# Editing a nanobody against a Pseudoalteromonas phosphate-binding protein

The target is the phosphate ABC transporter substrate-binding protein from Pseudoalteromonas.

Target sequence: MKAIIFTGLIGLSSSCWAVDVVVHPSNTAALDKNQIEQIFLGKLKTFNGAGKAVPVSQSDTSAASEEFYSKVIGRSASQLKAYWSKLLFTGKGQPPKKLANDQEVLDMVKGDASIIGYVTSGSADDSVRVIASF

Starting nanobody, numbered sequentially rather than by an antibody scheme: QVQLVESGGGLVQPRGSLRLSCAASGFTFSLQYVSWYRQAPGKEREMVSTIYIDWGLTNYSDSVKGRFTISRDNAKNTVYLHMNSLKPEDTAVYYCNAKTIYDNPWGQGTQVTVSS

Here is the predicted structure of the unmutated complex.
Amino acid sequence: MKAIIFTGLIGLSSSCWAVDVVVHPSNTAALDKNQIEQIFLGKLKTFNGAGKAVPVSQSDTSAASEEFYSKVIGRSASQLKAYWSKLLFTGKGQPPKKLANDQEVLDMVKGDASIIGYVTSGSADDSVRVIASF
Amino acid sequence: QVQLVESGGGLVQPRGSLRLSCAASGFTFSLQYVSWYRQAPGKEREMVSTIYIDWGLTNYSDSVKGRFTISRDNAKNTVYLHMNSLKPEDTAVYYCNAKTIYDNPWGQGTQVTVSS
């Protein structure tokens, strides 16, 4: 009889494996994707003129980094390394610190209003403010 | 919140070798990069070499390129400057400097003297 196909296919494609961009709760800035990208490439150093923006990244192999590199930066880890090598060689900037995981990002962000980071969607709690999701 | 301690300086003959160590302690996961600087008598402090911790990138001043190597021991939070083919012109106090998310600390310095 026919009815045996695709029983495991419960429509869970509502895909919540996005990445959240997080800042300190006191930070009321609004940033679009391009501005977030510019901050993480060292091209923009403030929250739209409202204070210093210091990006923190994660390990290249973290799920959050894979999503962020793909959806926000549009570059692979090796392309980012090449980008930063060029800026370092010319003295034009320094790359973001890479933290080990979501929790380290959350700990850093809640302690410093200048920090902007990203975490796996759903990892943030009310100790940080999510300013964008991708 | 990061403290740096240099060691390994000393007196060495021309064309000799020396390895400097910069041991970091405290909040070391906040380290972005570590640099070696040097200051010879009567001169400005100058950058010698930099290592970017998370990205595996290094940079050298022209005066030391090919003779000096900067490296890190991942397990010990220690950055090394391996100095080869030393010249009297390399005589200086060598300082390590870090850039962290929070601050920009310096070590106390270690004297390197290359006899003439």

Every structure and outcome here is a computed view of the interface, and none is a laboratory measurement.

## Round 1: F to S at position 29, Y to E at position 52

The binder's F29, in CDR1, rests on target L99 and M108 and hydrogen-bonds through its backbone to K97. Its Y52, in CDR2, lies against target L88, Q94 and P95. For the variant with serine and glutamate here, the predicted strength of binding grows greatly, and it becomes the parent sequence.

S29 only grazes the target, while E52 keeps contact with L88 and P95. An acidic side chain may suit this lysine-rich surface, but neither edit can be credited alone.

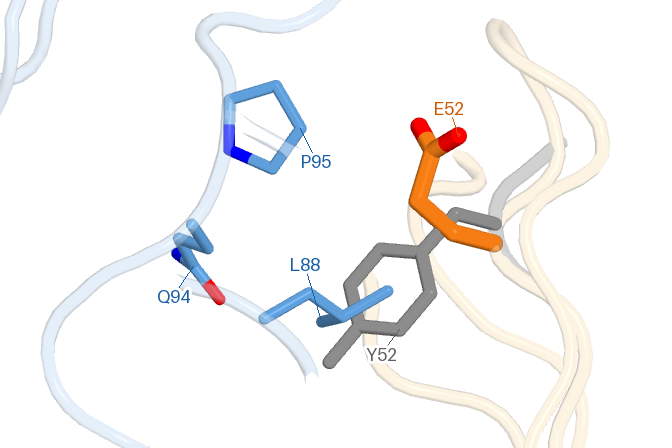
Y to E at position 52 beside target L88, Q94 and P95, with the old side chain gray, the new one orange and target residues blue. Each close-up shows one of several predicted models, with close polar atoms joined by dashes; a bond that most other predictions lack is treated as absent in the text.

## Round 2: T to I at position 58

The binder's T58, in CDR2, just brushes target F89. Isoleucine here is predicted to hurt binding, so the parent sequence stays.

I58 finds no lasting partner, and binder W55 loses target A77, although contacts form elsewhere with Q94 and P95. These mixed shifts do not clearly explain the decline.

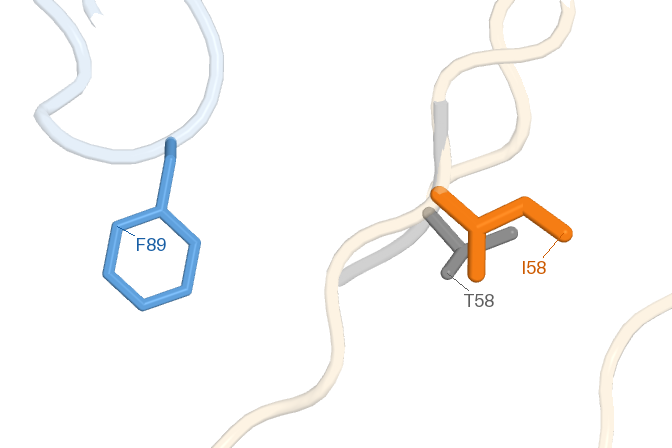
T to I at position 58, with target F89.

## Round 3: Y to N at position 33

The binder's Y33, in CDR1, leans on target L88 and Q94. The binder with asparagine instead should bind more avidly than the parent sequence, which it replaces.

N33 hydrogen-bonds to target Q94. Neighbouring Q32 now meets Q94 and bonds to the backbone of target P95, while binder L57 reaches target F89. A small amide probably pairs well with the glutamine and lets the loop settle closer.

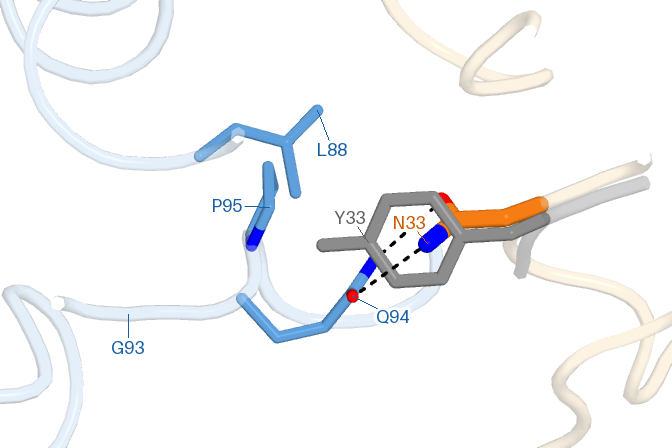
Y to N at position 33, with target L88, Q94 and P95.

## Round 4: K to H at position 99, Y to G at position 102

In CDR3, the binder's K99 lies against target Q94, and Y102 skims target M108 and D112. The histidine and glycine mutant should bind less avidly than the parent sequence and is set aside.

H99 still meets Q94, but G102 has no stable contact, and binder T50 and L57 lose target F89. Glycine may loosen the loop, though histidine could share the blame.

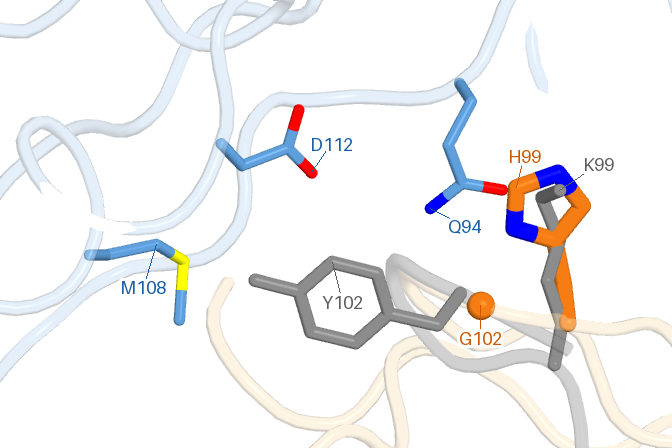
K to H at position 99 and Y to G at position 102, with target Q94, M108 and D112.

## Round 5: L to M at position 57, T to A at position 58, Y to F at position 102

The binder's L57 covers target K81, W84, S85, L88 and F89, while T58 and Y102 make only glancing contact. With methionine, alanine and phenylalanine in their places, predicted binding improves, and all these edits enter the parent sequence.

M57 retains target W84, S85 and F89, and A58 remains marginal. F102 settles against target M108, plausibly because a ring without a hydroxyl suits the nonpolar methionine. The individual contributions are unresolved.

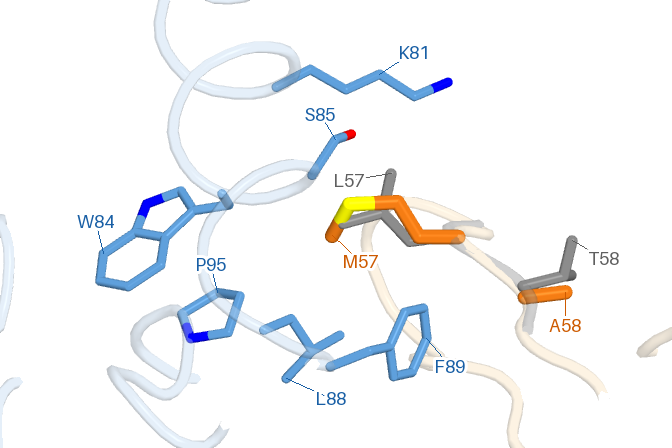
L to M at position 57 and T to A at position 58, with target W84, S85, L88 and F89.

## Round 6: S to Y at position 30, Q to N at position 32, I to T at position 101

The binder's S30 grazes target K97, Q32 contacts Q94, K97 and the P95 backbone, and I101 rests on K97 and M108. Against the target, tyrosine, asparagine and threonine make for a far worse predicted binder, which is dropped.

Y30 reaches target M108, but N32 keeps only Q94 and T101 disengages. The shorter amide may not reach the P95 backbone, and threonine offers less nonpolar surface than isoleucine.

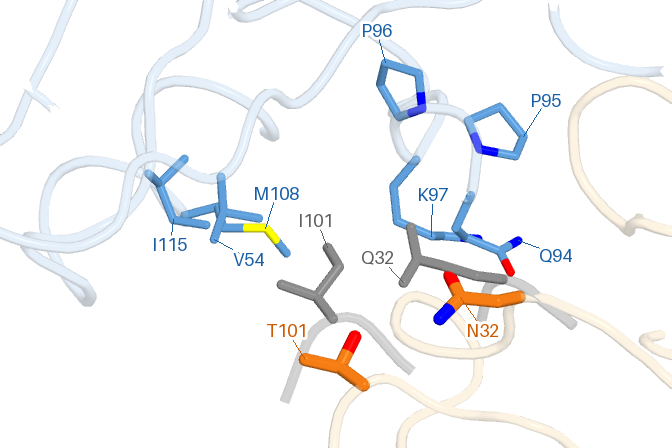
Q to N at position 32 and I to T at position 101, with target Q94, P95, K97 and M108.

## Round 7: S to F at position 29, N to Y at position 33

The binder's S29 lightly touches target K97, L99 and E104, and N33 hydrogen-bonds to Q94. For the variant restoring both aromatic residues, the predicted strength of binding shrinks, and the parent sequence stands.

F29 meets target M108, but binder F27 loses it. Y33 covers target L88 and Q94 without the hydrogen bond, while binder Q32 and K99 lose their packing against Q94. The rings seem to displace existing contacts.

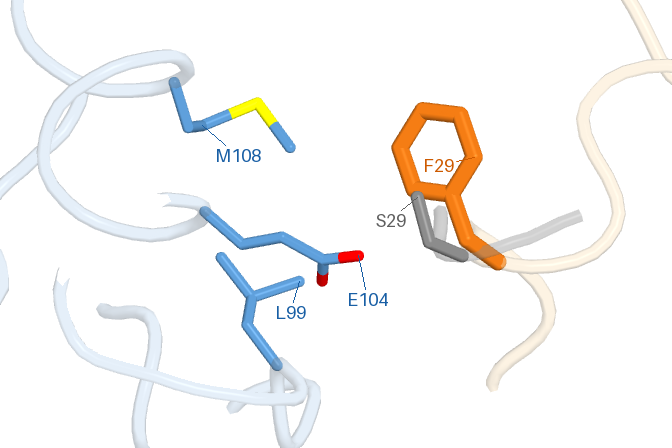
S to F at position 29, with target L99, E104 and M108.

## Round 8: N to Y at position 33

Here the binder's N33, bonded to target Q94, changes alone. Tyrosine is predicted to hurt binding severely and is rejected.

Y33 spreads over target L88, F89 and Q94. Binder Q32 trades packing against Q94 for a hydrogen bond, K99 loses Q94, and M57 loses F89, which suggests crowding. The milder decline in round 7 implies that F29 partly compensates when tyrosine is present.

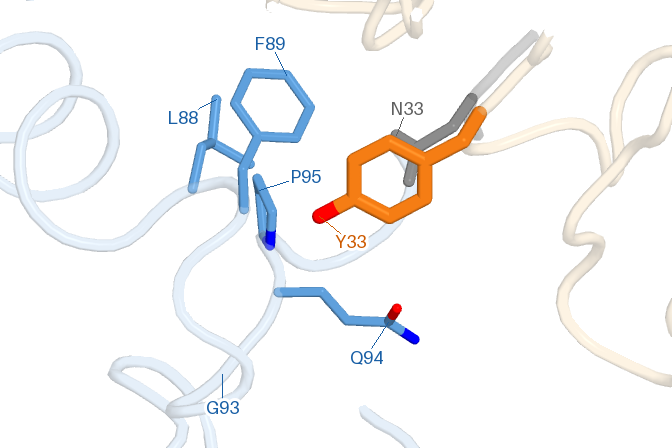
N to Y at position 33, with target L88, F89 and Q94.

## Round 9: N to D at position 33, N to S at position 59, K to G at position 99

The binder's N33 and K99 both engage target Q94, and N59, in CDR2, rests against F89. The binder with aspartate, serine and glycine should bind far less avidly than the parent sequence, which is retained.

This variant cannot be placed reliably on the target, so its contacts are unknown. Altering both Q94 partners at once is a possible cause.

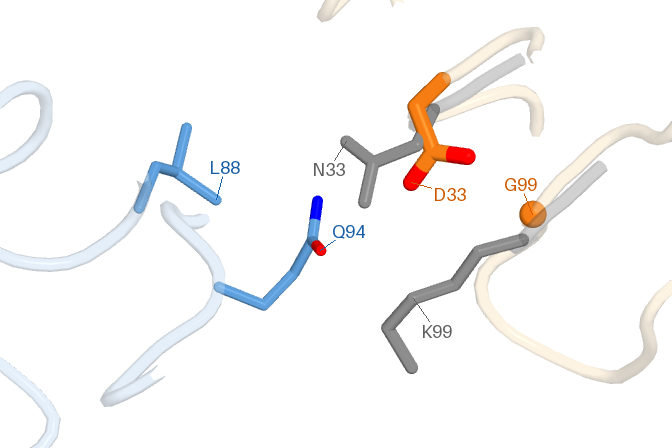
N to D at position 33 and K to G at position 99, with target L88 and Q94.

## Round 10: L to M at position 31, I to A at position 53, K to S at position 99

The binder's L31 bonds through its backbone to target K97, I53 brushes K97, and K99 lies along Q94. The methionine, alanine and serine mutant should bind much less avidly than the parent sequence and is discarded.

M31 and A53 preserve the earlier contacts, and S99 hydrogen-bonds to target Q94. The contacts leave the loss unexplained.

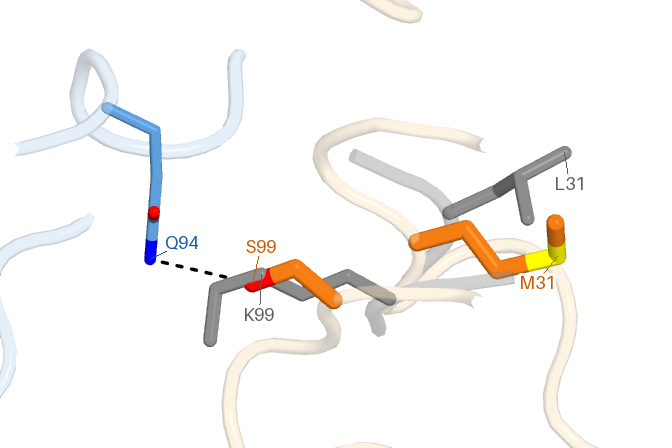
L to M at position 31 and K to S at position 99, with target Q94.

## Round 11: F to L at position 27, D to N at position 54, F to I at position 102

The binder's F27 and F102 both touch target M108. Its D54, in CDR2, forms a salt bridge with target K97 and bonds to the K98 backbone. With leucine, asparagine and isoleucine, predicted binding deteriorates, leaving the parent sequence in place.

Neutral N54 keeps the backbone bond but loses the salt bridge, and neither L27 nor I102 holds M108. Binder L31 and Q32 also release K97. Lost charge pairing and lost aromatic contact could each contribute.

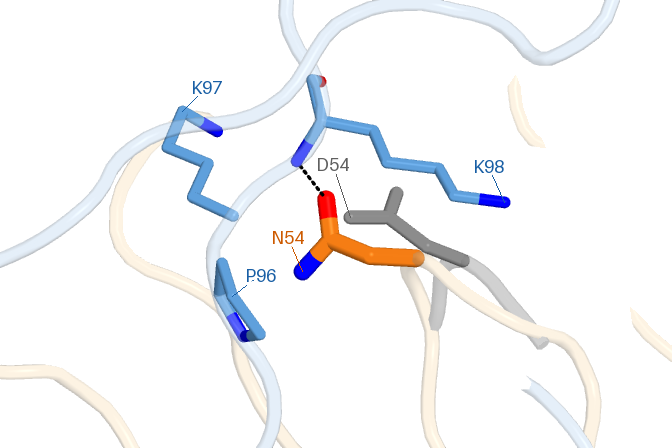
D to N at position 54, with target P96, K97 and K98.

## Round 12: N to F at position 59

The binder's N59 sits against target F89. Phenylalanine here makes for a worse predicted binder and is not kept.

F59 contacts target L88 and F89, but binder M57 loses F89. The ring may compete with its neighbour for a patch that is already covered.

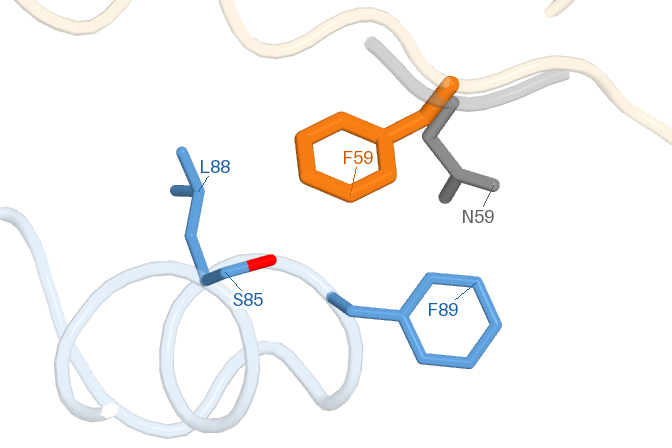
N to F at position 59, with target S85, L88 and F89.

## Round 13: E to K at position 52

The binder's E52 lies against target L88 and P95. For the lysine variant, the predicted strength of binding shrinks sharply, and glutamate stays.

No dependable arrangement of the complex emerges. The added positive charge may be repelled by the target's lysines, although E52 itself shows no salt bridge.

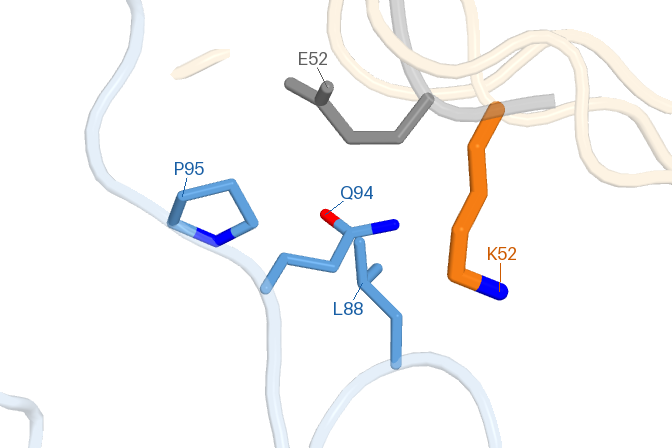
E to K at position 52, with target L88, Q94 and P95.

## Round 14: L to F at position 31, N to D at position 59, I to T at position 101

The binder's L31 bonds to target K97, N59 touches F89, and I101 meets K97 and M108. Phenylalanine, aspartate and threonine together are predicted to hurt binding badly and are not adopted.

F31 and D59 keep their partners, but T101 again disengages, and binder Q32 loses target P95 and K97. The echo of round 6 casts suspicion on threonine without isolating it.

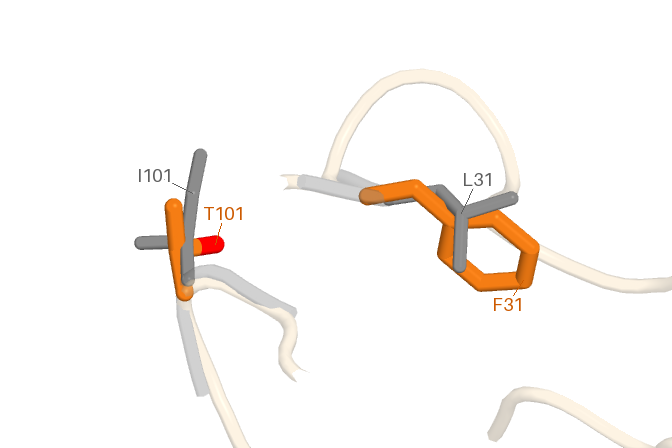
I to T at position 101 and L to F at position 31, with the old binder laid onto the new pose and no target residue near enough to draw.

## Round 15: N to Y at position 33, W to Y at position 55, I to V at position 101

The binder's W55, in CDR2, nestles among target D60, L80, K81, W84, P95 and K98. N33 bonds to target Q94, and I101 meets K97 and M108. The binder with both tyrosines and valine should bind far less avidly than the parent sequence, so it goes no further.

V101 keeps its partners. Y55 gains target L88 but loses D60, L80 and a backbone bond to K81, perhaps filling the site less well. Y33 alone already causes a large predicted decline, so the cost of replacing tryptophan is uncertain.

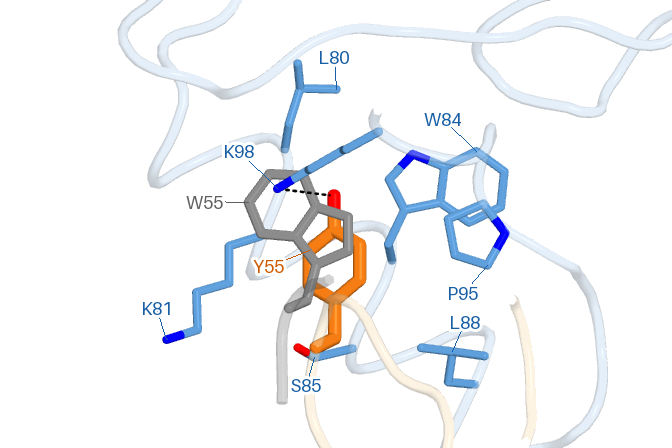
W to Y at position 55, with target L80, K81, W84, P95 and K98.

## Round 16: L to G at position 31

The binder's L31 hydrogen-bonds to target K97 through its backbone. The glycine mutant should bind much less avidly than the parent sequence, and leucine is retained.

The bond survives, but binder F27 loses target M108. Leucine may support the shape of CDR1, a role that the methionine and phenylalanine tried earlier might also fill poorly.

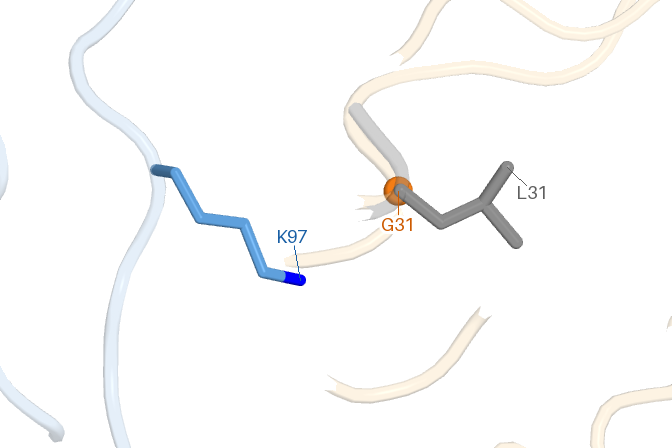
L to G at position 31, with target K97.

## Round 17: Q to F at position 32

The binder's Q32 contacts target Q94 and K97 and bonds to the P95 backbone. With phenylalanine, predicted binding deteriorates greatly, and the edit is dropped.

F32 still touches Q94 and K97, but its ring cannot make the bond to P95, and new hydrogen bonds elsewhere do not compensate. Together with round 6, this suggests that both glutamine's amide and its length matter.

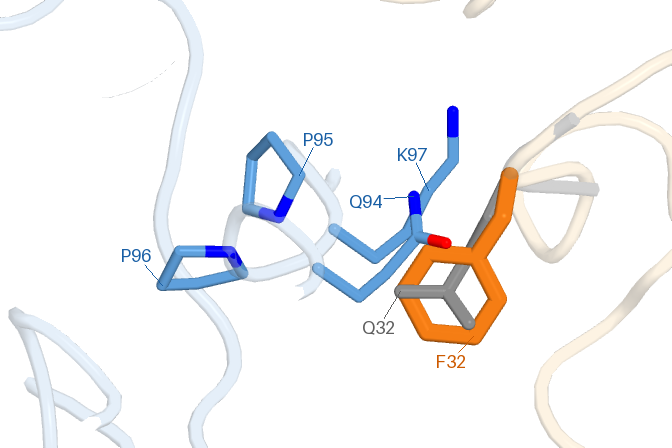
Q to F at position 32, with target Q94, P95 and K97.

## Round 18: S to I at position 30

The binder's S30 makes faint contact with target K97. Isoleucine here makes for an essentially unchanged predicted binder, and the parent sequence stays.

I30 merely skims target K97 and M108, so this position probably lies at the rim of the interface.

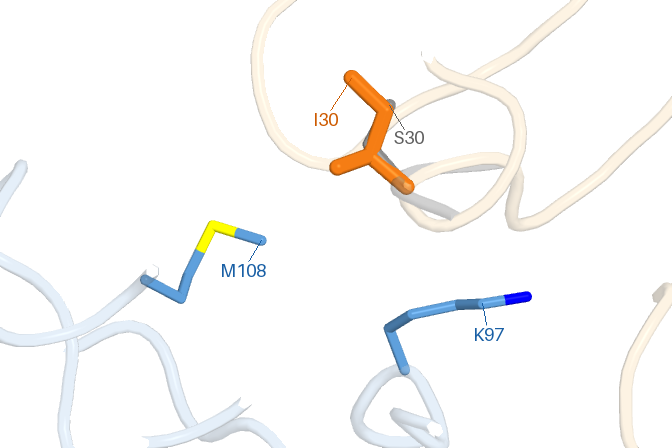
S to I at position 30, with target K97 and M108.

## The resulting design

The best design is that of round 5, carrying S29, N33, E52, M57, A58 and F102. It is predicted to bind far better than the starting nanobody, with a confidently modelled interface.

Final sequence: QVQLVESGGGLVQPRGSLRLSCAASGFTSSLQNVSWYRQAPGKEREMVSTIEIDWGMANYSDSVKGRFTISRDNAKNTVYLHMNSLKPEDTAVYYCNAKTIFDNPWGQGTQVTVSS

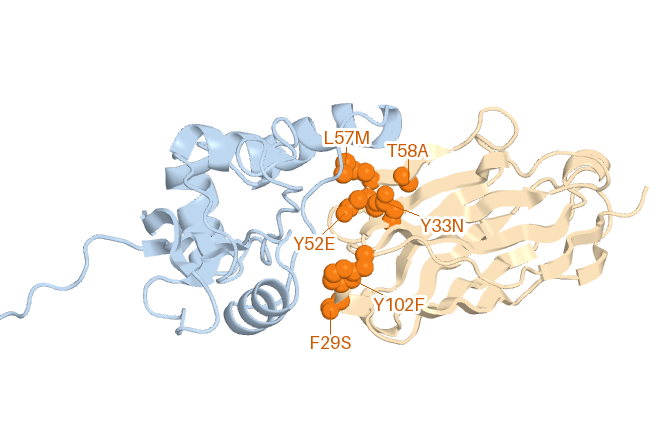
The final complex, with the target pale blue, the binder pale orange and side chains that differ from the start as orange spheres.

## What this target wants from a binder

Along the target loop from Q94 to K98, the predictions favor well-fitted polar residues: binder N33 for Q94, Q32 for the P95 backbone and acidic D54 for K97. They also favor keeping L31, and glutamate over lysine at position 52. Single edits support the choices at positions 31, 32, 33 and 52.

The favored design covers the target helix from L80 to F89 with W55 and M57, and surrounds target M108 with nonpolar F27, I101 and F102, while its K99 lies along target Q94. These preferences are less certain because they come from combined edits.

The predictions disfavor aromatic rings at binder positions 32, 33 and 59, glycine at 31, isoleucine at 58 and lysine at 52, whereas position 30 tolerates isoleucine. Added bulk seems unhelpful wherever it costs a hydrogen bond or displaces a neighbour.